The target is an AsnC-family transcriptional regulator from Aliiruegeria, possibly a single domain of it. The site comprises a helix carrying Y17, E18, A20, D21, I23, A24 and L25, the following loop from R26 to I28, and strand residues S30 and L32.

Target: MNNCVFVQIRCAPGTTYEVADAIALREIHSELFSTSGEYDLLLKLYVPEGADVGHYINENVACIPNVQRTLTTMTFRAF

The binder is a 124-residue nanobody, numbered sequentially along its chain.

Starting design: QVQLVESGGGLVQAGDSLTLSCAASGRTSGLYVMGWFRQHPGKEREFVASIFWRTGNTYYADSVKGRFTISRDDVKNMVYLQMNSLKPEDTAVYYCAADERVRGVLRPENYDYWGQGTQVTVSS

Folding the sequences together gives this model.
């Protein structure tokens, strides 16, 4: 299993940029995109080796004010 | 592509104020964050202040909080750093930086675009 993880984030209405700023201030060295559809942001991050993925996401992403829902996609192999 | 040009540096006395300006040109519609870094002789560039382009939110290094103010004019694509109560320890080359991606804001490697730098010297 790869340590690269994608997180889709649904934000409270009108708060997407505030959530994005909070992510930037947390020094998560990954990519972040605004998206259409049911979710507002797509976050690419690398979970530290040995960390529990679910716990890591809860402590670093889901805790951010105005985050309403997250959907985490684990990756297996980069091509 | 974004090009950044700083201005406003110079020699001042301790306690004085100085305003730095950063003019952004080129494809600026995609900018997410702009900020100021400074580099003391023989040291790495250190974070000073940032402004998020869409929200207007600002963030400051502890060493300048309360003395420096970052602001922007999005019509002119300008970012300013108002520096009050200057101290000799503020002496450095000041760099304007910008980035189009949401990455961390505190480290120089998170910024793709840089100005040439402007010298600020504060004498006692």

All structures and outcomes here are computed predictions, not measurements. Each round is built on the current lead, initially the starting design, and compared with it.

## Round 1: T55Y/R103F/V105M

Binder T55, in CDR2, packs against target Y17 and hydrogen-bonds to D21. In CDR3, R103 grazes target A24 and S30, and the V105 backbone bonds to E27. The predicted effect on affinity is detrimental. No reliable pose emerges, though losing the threonine's bond may contribute.

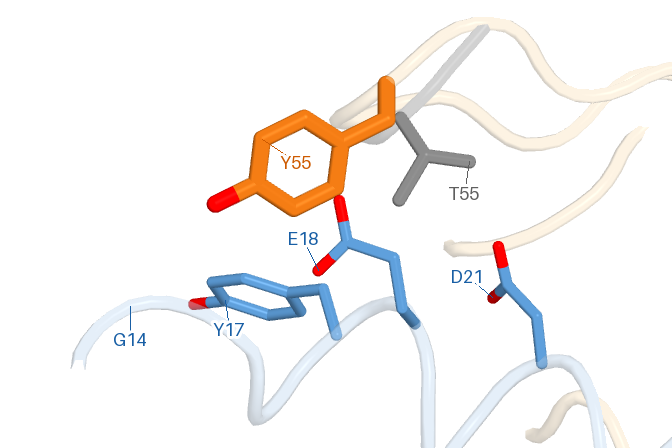
T55Y overlaid on the earlier pose near Y17, E18 and D21, with the old side chain gray, the new one orange and target residues blue. In every panel, a dashed line is a polar contact in that particular model; the discussion ignores those that don't recur across predictions.

## Round 2: V105I/L106F/N110S

Binder V105 and L106 bond to target E27 through their backbones; L106 also packs against it, and N110 brushes it. These swaps make for a worse predicted binder. The model cannot place it confidently, so the cause stays open.

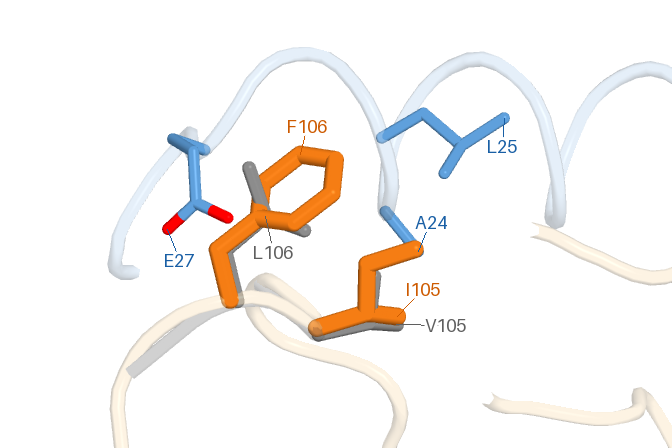
V105I and L106F on the earlier pose, beside target A24, L25 and E27.

## Round 3: R54K/L106F

Binder R54, in CDR2, rests against target Y17, and L106 against E27. The pair is predicted to reduce affinity, again without a dependable pose. L106F is shared with the previous round, which makes it suspect but does not isolate it.

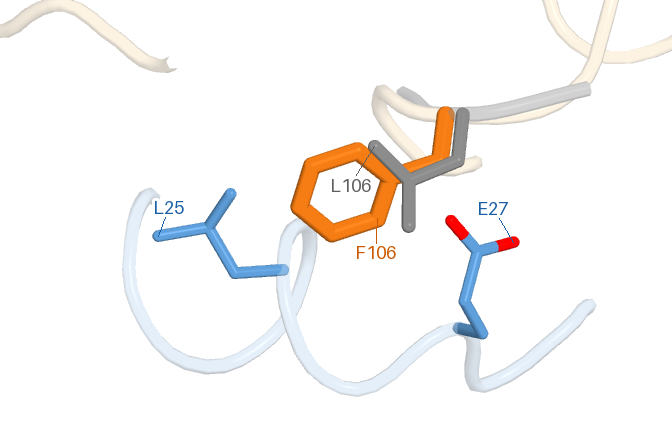
L106F on the earlier pose, beside target L25 and E27.

## Round 4: T55E/R103N/N110R

Binder T55 contacts target Y17 and D21, while R103 and N110 touch the target only lightly. The complex is expected to hold less tightly than the current lead's. Its pose is uncertain, but a glutamate near target E18 and D21 could be repelled.

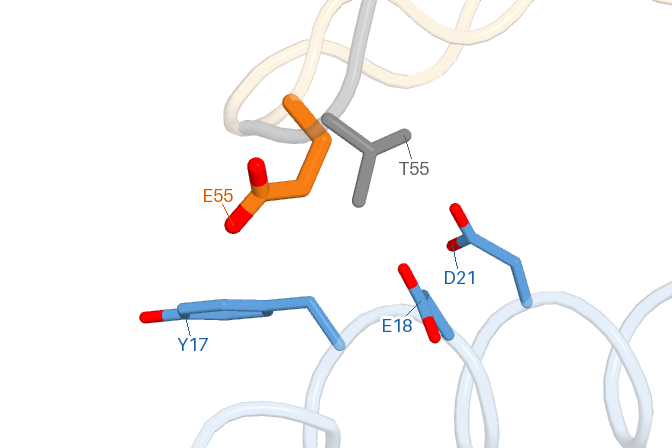
T55E with target Y17, E18 and D21.

## Round 5: V105L

Binder V105 contributes a backbone bond to target E27. Predicted binding gets neither stronger nor weaker, and the swap is not kept. Leucine retains that bond, packs against target L25 and adds a backbone bond to A24, so the contacts alone do not explain the tie.

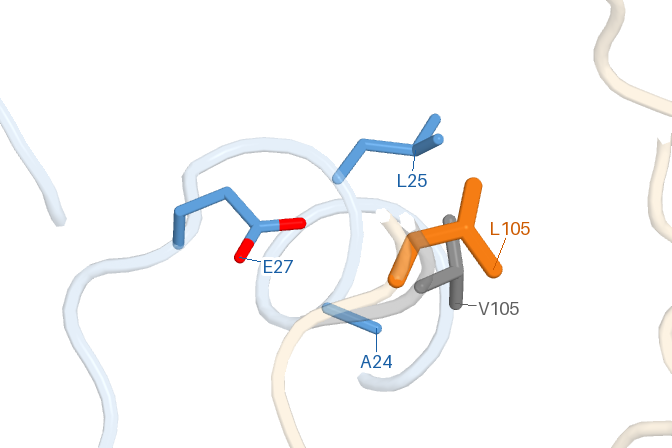
V105L with target A24, L25 and E27.

## Round 6: Y59A/L106H

Binder Y59, in CDR2, packs against target L25, and L106 against E27. With these swaps the nanobody is predicted to grip more tightly, and both are carried forward. A59 hardly reaches L25, but H106 now packs against both L25 and E27, keeping the backbone bond and adding a side-chain bond to E27. A polar ring may suit that acidic neighbor, though the swaps cannot be separated.

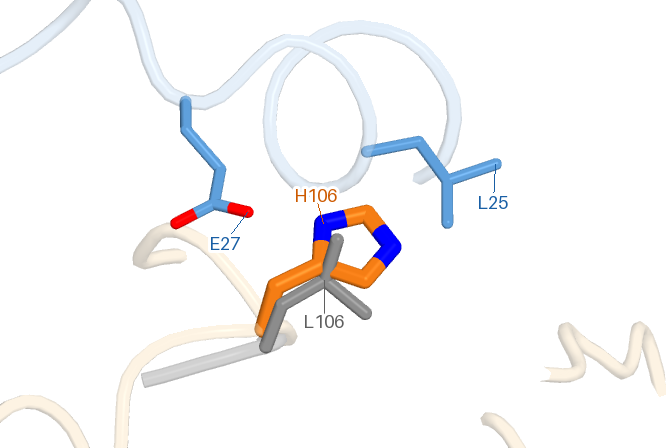
L106H with target L25 and E27.

## Round 7: T55I/R103L/R107K

Binder T55 still contacts target Y17 and D21; R103 skims A24 and H29, and R107 skims E27. The computed effect on affinity is strongly detrimental, with no trustworthy pose. Isoleucine lacks the hydroxyl that bonds to D21, but every variant replacing T55 has also replaced R103, so either could matter.

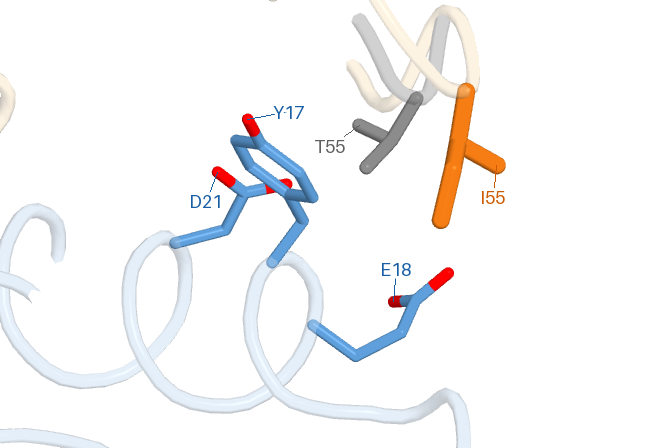
T55I on the earlier pose, beside target Y17, E18 and D21.

## Round 8: Y32S/F52Y

Binder Y32, in CDR1, hydrogen-bonds to target D21, and F52, in CDR2, lies across D21, A24 and L25. The pair makes for a much worse predicted binder, with no settled pose. Serine may leave a gap against the helix, or the added hydroxyl at 52 may fit poorly.

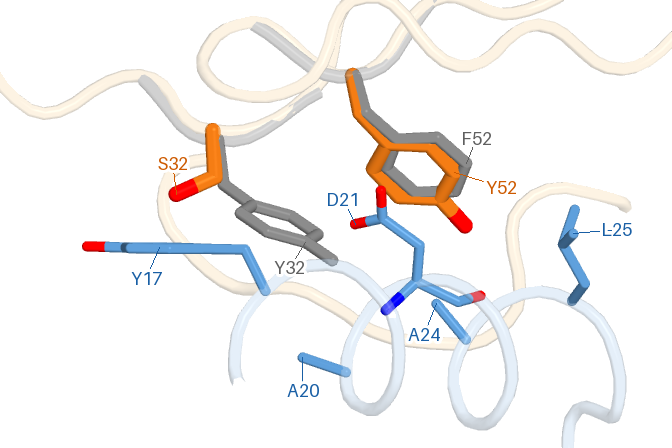
Y32S and F52Y on the earlier pose, with target Y17, A20, D21, A24 and L25.

## Round 9: G104F

Binder G104, in CDR3, only grazes target A24, E27 and H29. The swap is predicted to enhance affinity greatly and joins the current lead. F104 packs against target L25, R26 and E27, and binder V102 gains contact with A24. H106 loses its bonds to E27, and V102 its backbone bond to H29. Covering the helix end with an aromatic ring apparently outweighs those losses.

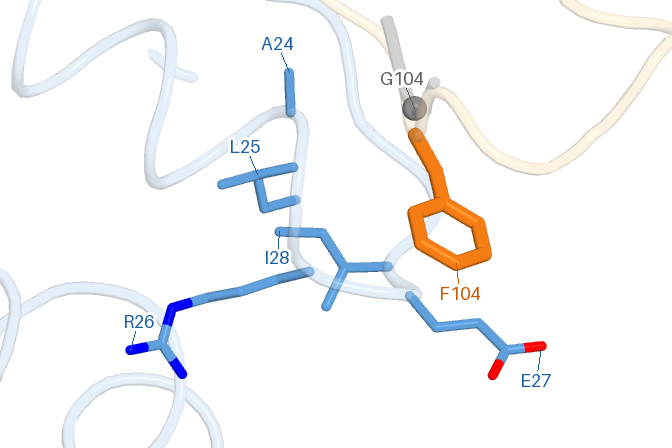
G104F with target A24, L25, R26, E27 and I28.

## Round 10: Y32F/V105I/H106Q

Binder Y32 now hydrogen-bonds to target A20 and D21 and packs against A24. V105 packs against A24 and shares a backbone bond with it, while H106 has no steady contact. The modelled complex binds more tightly, and all three swaps are kept.

F32 gives up the hydrogen bonds and packs against target A20 and A24. I105 keeps its contacts and reaches L25, V102 picks up I23, and Q106 makes no lasting contact. The gain plausibly comes from fuller nonpolar packing along the helix.

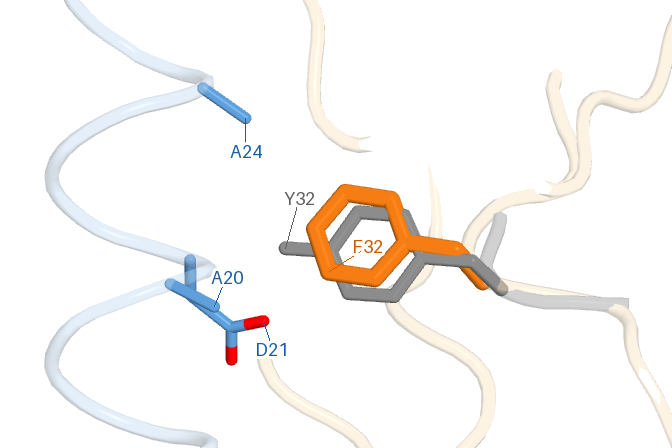
Y32F with target A20, D21 and A24.

## Round 11: R103K/I105R

Binder R103 brushes target A24 and S30, while I105 packs against A24 and L25. Predicted binding gets much weaker. K103 bonds to the target S30 backbone. R105 keeps the backbone bond and L25 contact but stops packing against A24, and V102 loses I23. A charged side chain probably suits this nonpolar patch poorly.

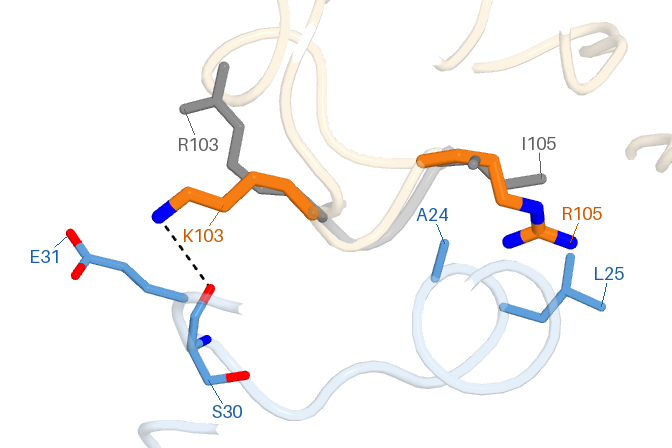
R103K and I105R with target A24, L25, S30 and E31.

## Round 12: F52G/I105Y

Binder F52 and I105 both cover target A24 and L25, and F52 also meets D21. Once they are swapped, the predicted grip is far looser. No convincing pose is found; glycine likely leaves a cavity, and tyrosine may crowd the helix.

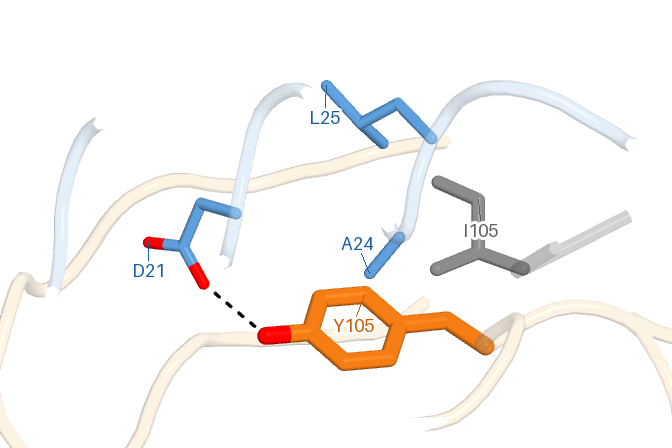
I105Y with target D21, A24 and L25.

## Round 13: R54W/R107Q

In the current lead, binder R54 packs against and hydrogen-bonds to target Y17, and R107 forms a salt bridge with E27. The expected effect on affinity is detrimental. W54 keeps the packing but not the bond, and Q107 has no steady contact. Either lost interaction could matter, as could removing positive charge near an acidic site.

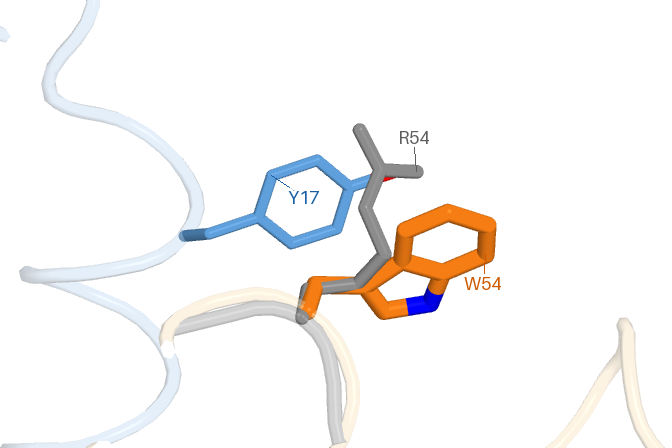
R54W with target Y17.

## Round 14: F52L/V102L

Binder F52 spans target D21, A24 and L25, and V102 nestles among A20, I23, A24 and L32. Together the leucines make for a much worse predicted binder. L52 loses A24 and L102 loses I23. Binder F32 also comes off A20 and A24, and N57 loses its bond to E18, suggesting a disturbed fit along the helix.

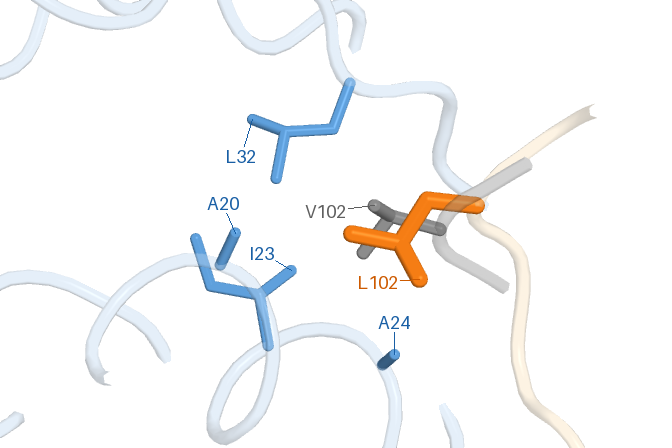
V102L with target A20, I23, A24 and L32.

## Round 15: V102L

Here only binder V102 changes, in its niche between the target helix and L32. The swap is predicted to reduce affinity. L102 keeps A20 and A24 but loses I23 and L32; F32 again lifts off, and T55 stops packing against D21. Leucine seems too long to seat here. The steeper drop in round 14 suggests that F52L carries its own cost.

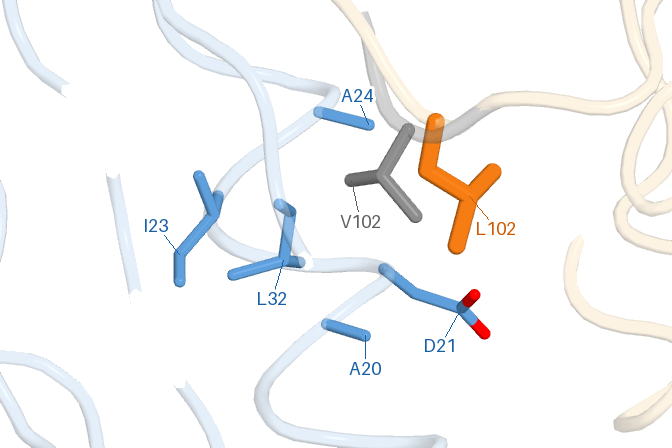
V102L with target A20, D21, I23, A24 and L32.

## Round 16: F32W/F104G

Binder F32 covers target A20 and A24, and F104 covers L25 through E27. The modelled complex binds far less tightly. W32 trades A24 for Y17, and G104 makes only glancing contact. Binder I105 and Q106 gain backbone bonds to E27, but I105 loses its bond to A24, and V102 loses I23 and A24. CDR3 appears to slip away from the helix.

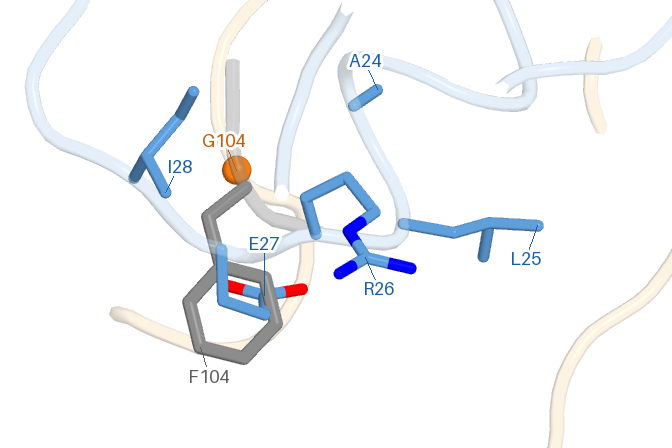
F104G with target A24, L25, R26, E27 and I28.

## Round 17: F32Y/I105W/R107Y

Binder F32 and I105 pack against the target helix, and R107 pairs with E27. Binding is expected to become much weaker, and the pose is unresolved. Tyrosine at 32 was compatible with earlier leads, so suspicion falls more on tryptophan's bulk or the removed charge.

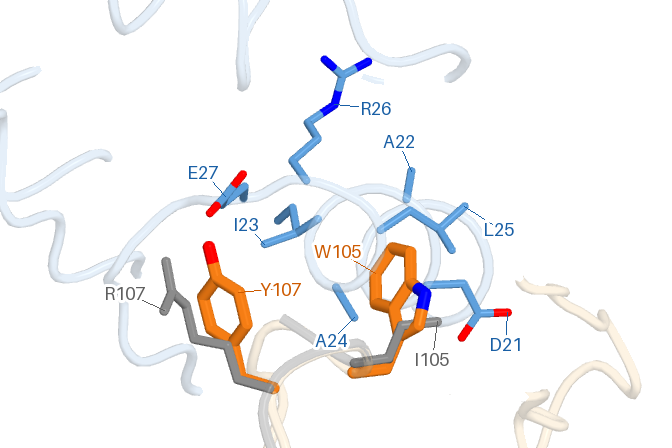
I105W and R107Y on the earlier pose, with target residues D21 through E27.

## Round 18: F104G

This swap alone removes the binder ring lying against target L25, R26 and E27. The predicted grip is looser than the current lead's. The CDR3 contacts shift just as in round 16, suggesting that F104 both covers the target and positions its neighbors. That round's larger loss implies an additional penalty from F32W.

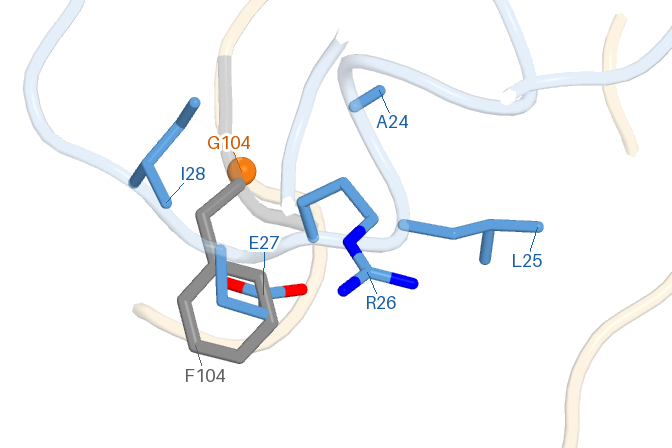
F104G beside target A24 through I28.

## What the target wants

The best design is the one from round 10, carrying Y32F/Y59A/G104F/V105I/L106Q relative to the start. It is predicted to bind far better than the starting design, with a confidently modelled interface.

Final design: QVQLVESGGGLVQAGDSLTLSCAASGRTSGLFVMGWFRQHPGKEREFVASIFWRTGNTAYADSVKGRFTISRDDVKNMVYLQMNSLKPEDTAVYYCAADERVRFIQRPENYDYWGQGTQVTVSS

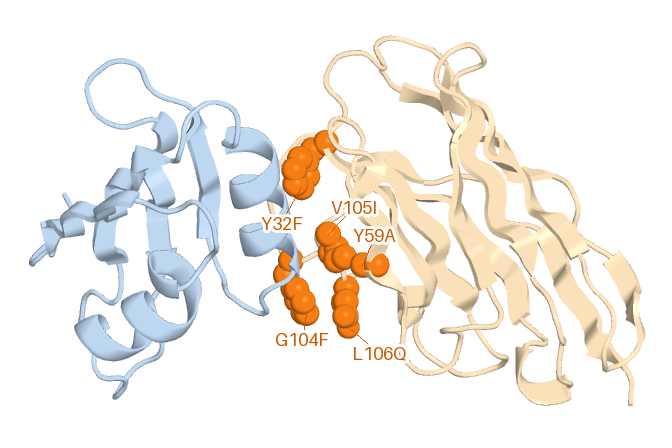
The final complex, with the target pale blue, the binder pale orange and side chains that differ from the start as orange spheres.

The predictions favor closely fitted nonpolar side chains around target A20, I23, A24 and L25. The clearest evidence is for binder F104, covering the helix end and loop, and for a compact valine at 102, reaching I23 and L32. F32, F52 and a branched aliphatic residue such as I105 complete the patch, with support mostly from combined swaps.

Around that patch, the favored design keeps polar partners: binder R54 for target Y17, T55 for D21, N57 for E18 and D21, and R107 for E27. None was changed alone, so their individual worth is uncertain. Positions 59 and 106 need no steady contact in this pose.

The predictions argue against glycine at 104, leucine at 102 and, less directly, tryptophan at 32, a smaller residue at 52, charge or large rings at 105, and replacing T55 or both of R54 and R107. Extra hydrogen bonds to target E27 are not expected to make up for lost packing on the helix.